# Edits to a minibinder against an Amycolatopsis MarR family regulator

The target is a MarR family winged helix-turn-helix transcriptional regulator from Amycolatopsis.

Target sequence: MTRTTGTEGRPLVPEELSDRVDCLLSKVAEAVRKDTDATFASLDIRGAHHSVLRMLGVCGPLAQKDLAARLRVDSSTIVDLVDQLEGRGLAERRRDLKDRRVYLVELTESGQRLLAAADERVGGLRRDVFAALSAAEYEQLRGLLDKLSTRWTTSA

Starting binder: MSEKERKIERLRKLKERIMEKLKNLPEEDRESIEEKMEEIIEKGENPDKAIFYFEKALETGNPFYIYDLANQ

All structures and binding effects described here, however plausible, are computed rather than measured.

## Round 1: D29M+K49R

The D29M+K49R variant looks like a worse predicted binder than the starting design. The edits remove an acid from binder helix 2 and swap one base for another in helix 3. Neither sequence docks reliably, so contacts cannot explain the difference, and the start remains the working design.

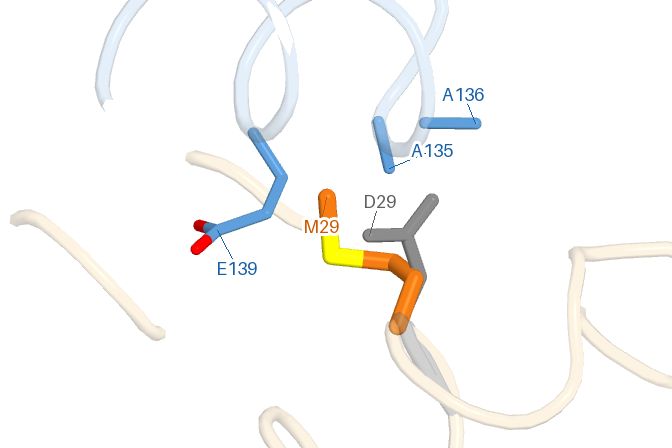
D29M near target A135, A136 and E139, with the old binder laid onto the new pose; old side chains are gray, new ones orange and target residues blue. These views use one predicted model apiece and draw its polar contacts as dashes; the text goes by what most predictions agree on, which may be fewer bonds.

## Round 2: E28D+N62S

Introducing E28D+N62S increases predicted affinity, and both edits are carried forward. They shorten side chains in binder helix 2 and the loop before helix 4. The binder now adopts a defined pose, but neither new residue touches the target consistently, leaving the gain unexplained.

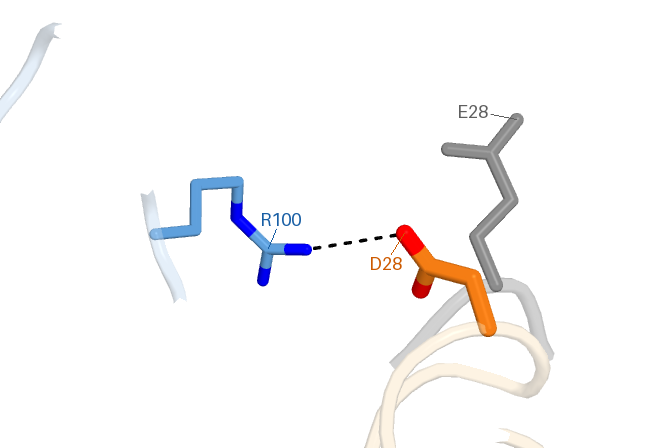
E28D with target R100.

## Round 3: F64W

On its own, F64W is expected to bind far less tightly than the working design. F64, in binder helix 4, rests against target Q64, R93 and Y103. With tryptophan the pose becomes uncertain, perhaps because the larger ring does not fit there. F64 stays.

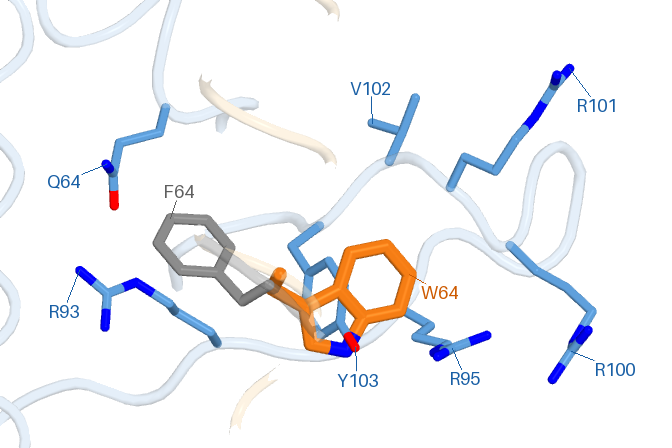
F64W near target Q64, R93 and Y103, with the variant laid onto the earlier pose.

## Round 4: Y53F

For Y53F, the predicted result is a loss of binding. Y53, in binder helix 3, hydrogen-bonds to target S75 and lies against target V79. Phenylalanine touches both but lacks the hydroxyl, and binder K49 also loses its hydrogen bond to that serine. These polar losses probably account for the decline, and Y53 is retained.

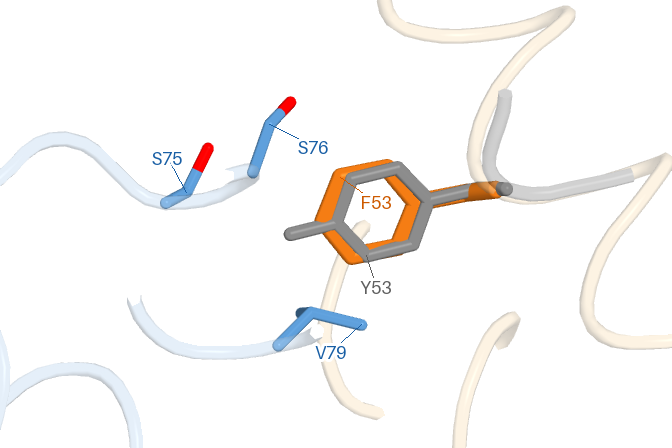
Y53F with target S75, S76 and V79.

## Round 5: S32L+N71E

The S32L+N71E variant looks like a much worse binder in the model and is dropped. Binder S32, in helix 2, grazes target R101, while N71, in helix 4, hydrogen-bonds to that arginine's backbone. The variant has no dependable pose, and this round cannot apportion the loss between the edits.

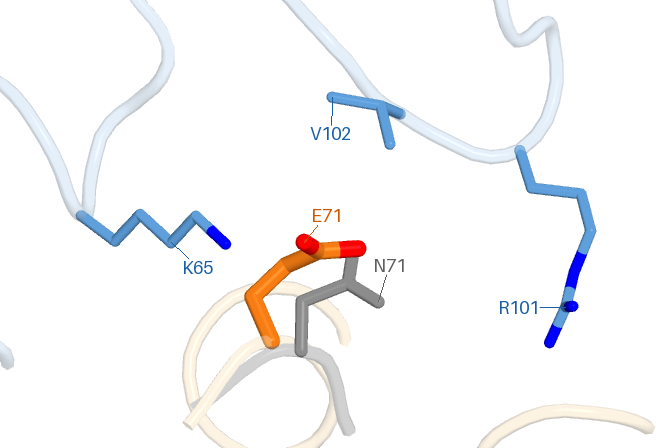
N71E with target K65, R101 and V102.

## Round 6: S32Y

Introducing S32Y lowers predicted affinity, so it is not kept. A bulky aromatic replaces the small serine at the edge of target R101, and docking becomes uncertain. The light original contact offers little explanation.

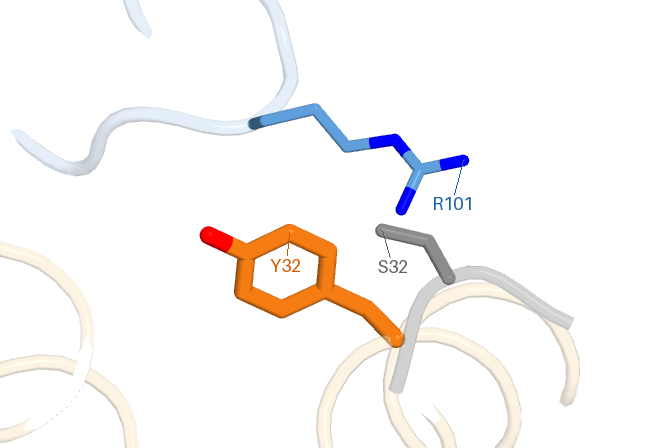
S32Y with target R101.

## Round 7: P63M+D68T

Together, P63M+D68T are expected to weaken binding, and both are discarded. In binder helix 4, P63 brushes target R95 and Y103, and D68 hydrogen-bonds to target Q64. The variant does not settle into a pose. Losing either proline's rigidity or aspartate's hydrogen bond could be responsible.

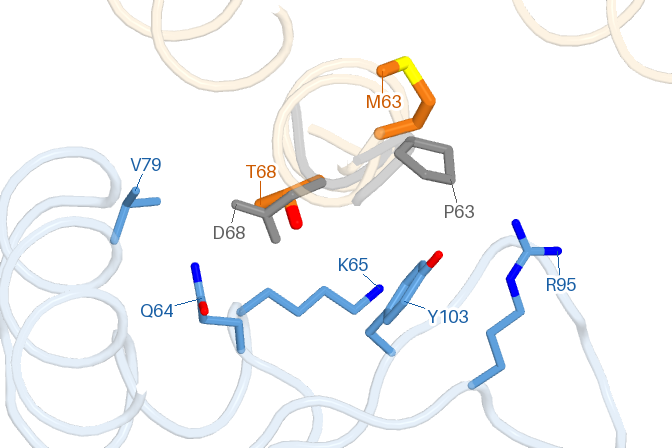
P63M+D68T near target Q64, V79, R95 and Y103, with the variant laid onto the earlier pose.

## Round 8: S32L

For S32L, the computed result is a large loss of binding, and the working design is unchanged. Replacing serine's faint contact with target R101 by a branched hydrophobe leaves no reliable pose. Leucine alone is thus enough to produce a large loss like that of round 5.

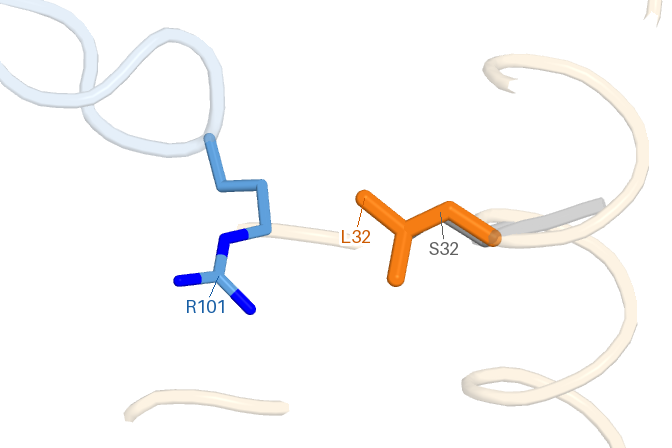
S32L near target R101, with the variant laid onto the earlier pose.

## Round 9: S32L+Y67V

The S32L+Y67V variant looks like a far better predicted binder and becomes the working design. The pose shifts. Binder position 67, in helix 4, trades tyrosine's contact with target R101 for valine's with target Y103, and L32 nestles against target R95, R101 and Y103.

Binder D28 gains a backbone hydrogen bond to target R95, and binder D29 both touches and hydrogen-bonds to target Y103. In helix 3, binder K49 releases target S75, and binder F52 leaves target S76 and V79.

Since S32L alone is unfavorable, the smaller valine plausibly makes room for leucine near target R101. Y67V is not tested alone, so the gain belongs to the pair.

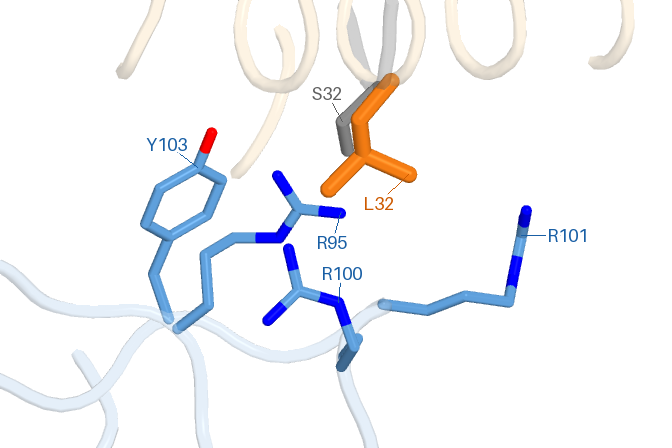
S32L with target R95, R100, R101 and Y103, with the old binder laid onto the new pose.

## Round 10: L32F

Introducing L32F sharply decreases predicted affinity, and L32 stays. Phenylalanine still meets target R95, R101 and Y103, but neighboring polar contacts disappear: binder D28's backbone bond to R95, binder E35's salt bridge with R101, and binder K36's hydrogen bond to the R101 backbone. The rigid ring may hold helix 2 out of position.

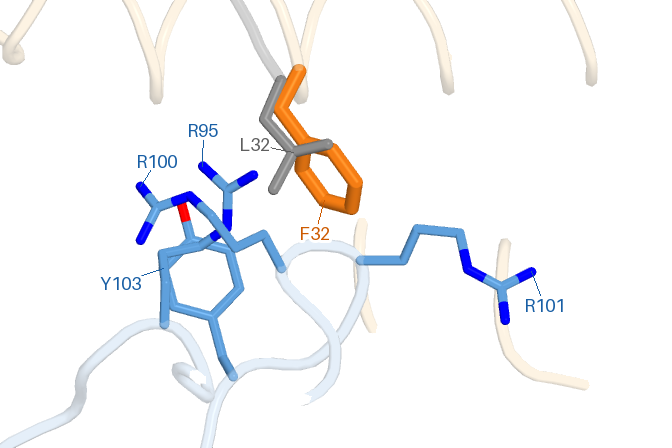
L32F with target R95, R100, R101 and Y103.

## Round 11: K36D+Y65Q

Taken together, K36D+Y65Q are expected to bind far less tightly and are set aside. In binder helix 2, K36 bonds to the backbone of target R101 despite their like charges, whereas D36 forms a salt bridge with it. In helix 4, Y65 covers target S76 and V79 and hydrogen-bonds to target D80. Glutamine keeps the V79 and D80 contacts and hydrogen-bonds to S76.

Binder Y53 also reaches target S76, and binder K56 pairs with target D80. However, binder D28 loses its backbone bond to target R95, L32 its packing against that arginine, and D29 its packing against target Y103. Those losses may outweigh the new polar contacts, though neither edit is isolated.

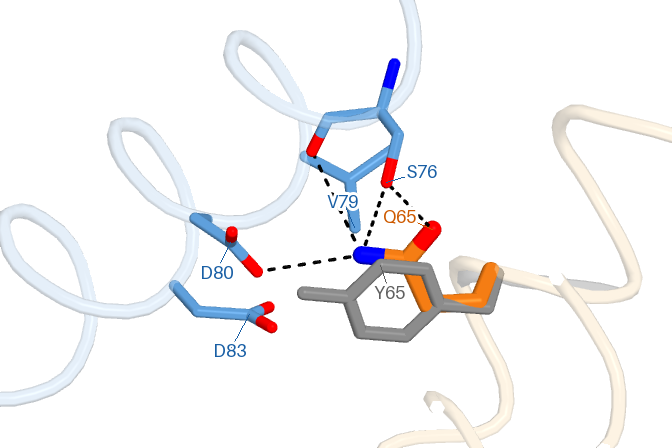
Y65Q with target S76, V79, D80 and D83.

## Round 12: F64Y+V67Y

For F64Y+V67Y, the prediction is a large loss of binding, so neither is kept. Binder F64 lies against target R93 and Y103, with its backbone bonded to target Q64, and binder V67 also touches Y103. With both enlarged, the pose is uncertain. Restoring Y67 beside L32 recreates the unfavorable combination of round 8, so the hydroxyl added at 64 need not be the cause.

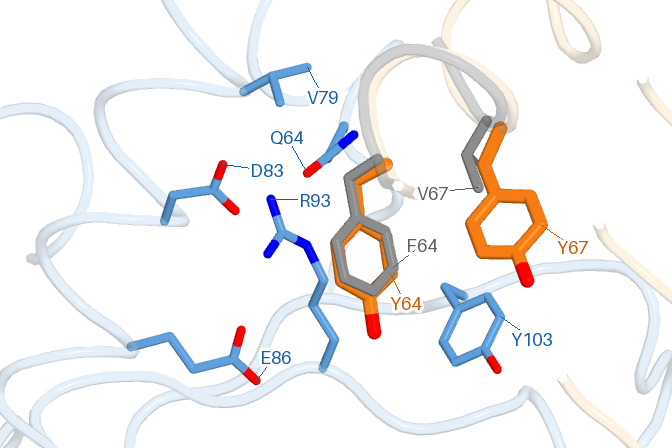
F64Y+V67Y with target Q64, R93 and Y103.

## Round 13: N71E

The N71E variant looks like a better predicted binder and becomes the working design. In the shifted pose, binder N71 lies against target K65. Glutamate keeps that contact and adds a hydrogen bond to the lysine's backbone, probably helped by its longer reach. This edit also appears in round 5, but there it accompanies L32 and Y67.

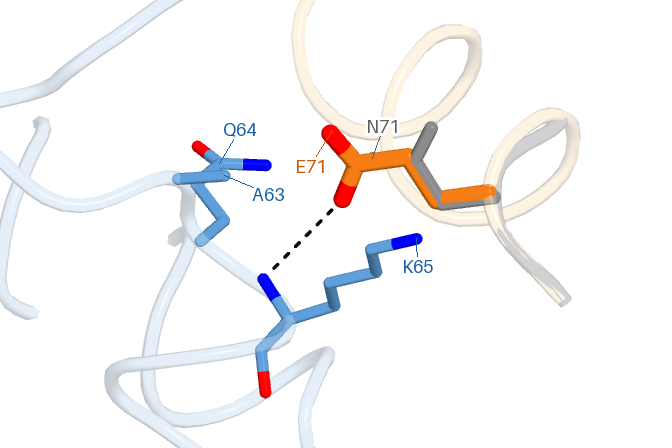
N71E with target A63, Q64 and K65.

## Round 14: I33T+E35Q

Introducing I33T+E35Q greatly reduces predicted affinity, and both are rejected. In binder helix 2, I33 only skims target Y103, while E35 forms a salt bridge with target R101. The variant lacks a trustworthy pose. Neutralizing the acid is a plausible cause, but polar threonine could also disturb the binder's own packing.

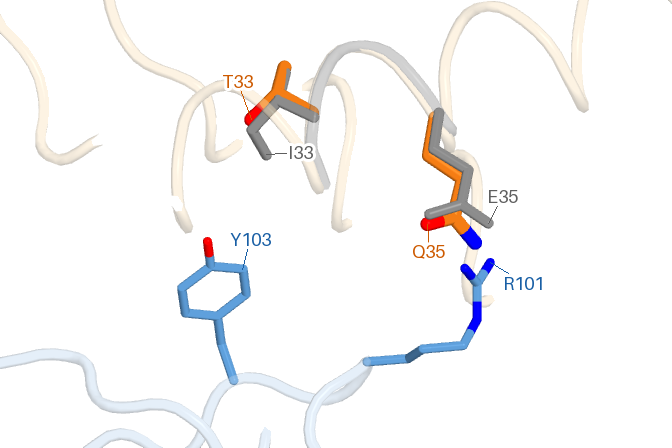
I33T+E35Q near target R101 and Y103, with the variant laid onto the earlier pose.

## Round 15: Y65W+E71M

Combined, Y65W+E71M are expected to bind much less tightly and are not carried forward. Tryptophan covers target S76, V79 and D80 but loses tyrosine's hydrogen bond to D80. Methionine touches target K65 without bonding to its backbone. Binder F64 and D68 also lose hydrogen bonds, to target Q64 and the target S76 backbone respectively. Packing alone apparently cannot replace these bonds along helix 4, though each edit's share is unknown.

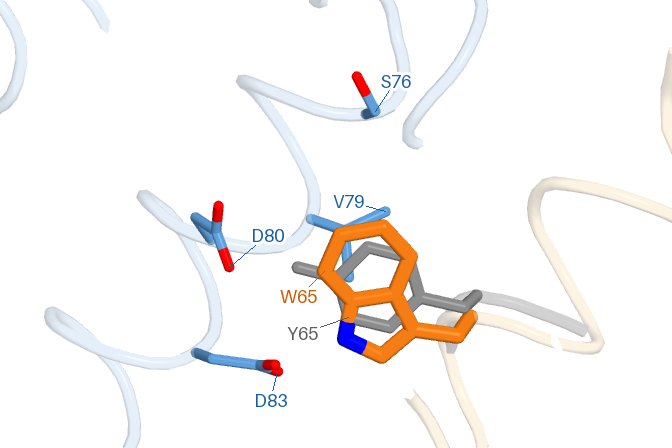
Y65W with target S76, V79, D80 and D83.

## Round 16: D28L

For D28L, the modelled result is a loss of binding, and D28 stays. In binder helix 2, leucine preserves the backbone hydrogen bond to target R95 but cannot form aspartate's salt bridges with target R95 and R100. The negative charge therefore seems to matter here.

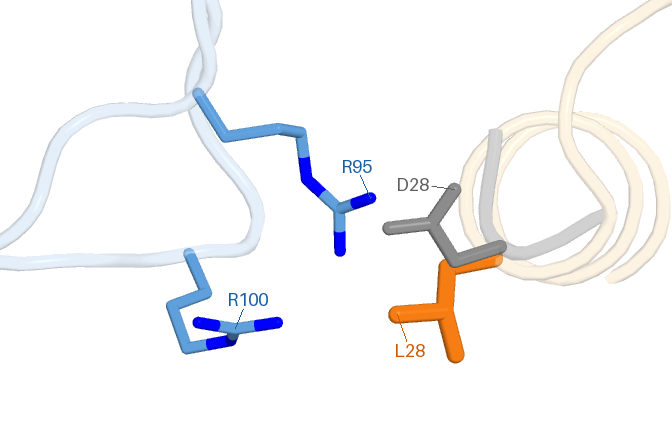
D28L with target R95 and R100.

## Final design and target preferences

The best design is that of round 13, carrying E28D+S32L+N62S+Y67V+N71E. It has a confidently modelled interface and is predicted to bind far better than the start.

Final binder: MSEKERKIERLRKLKERIMEKLKNLPEDDRELIEEKMEEIIEKGENPDKAIFYFEKALETGSPFYIVDLAEQ

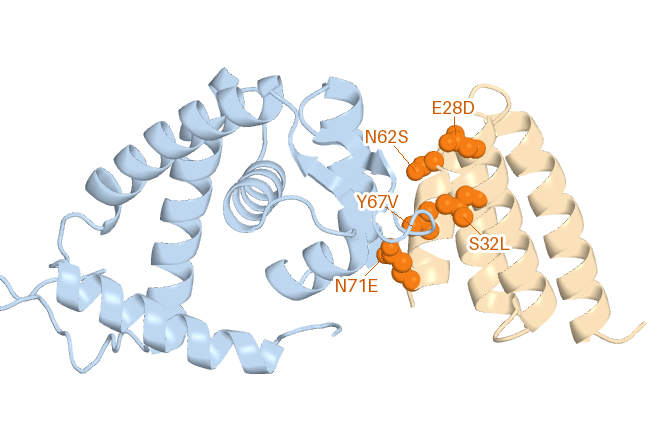
The final complex, with the target pale blue, the binder pale orange and side chains that differ from the start as orange spheres.

The predictions favor an acidic helix 2 facing the target's arginines: binder D28 with target R95 and R100, D29 with R95, and E35 and E39 with R101. Around target Y103, they favor closely fitted hydrophobes, namely binder L32 paired with V67, alongside F64.

Toward the target's helices, they favor side chains that hydrogen-bond. Binder Y65 bonds to target D80 while covering S76 and V79, D68 to target S75 and the S76 backbone, and E71 to the target K65 backbone. The binder's loop residue S62 bonds to target D83.

The predictions argue against aromatics at binder position 32, tryptophan at 64, L32 combined with Y67, and removing the acid at 28. Variants that give up E35 or Y65 also fare poorly, though only in paired edits. New local contacts are not favored when they cost helix 2 its hold on target R95 and Y103.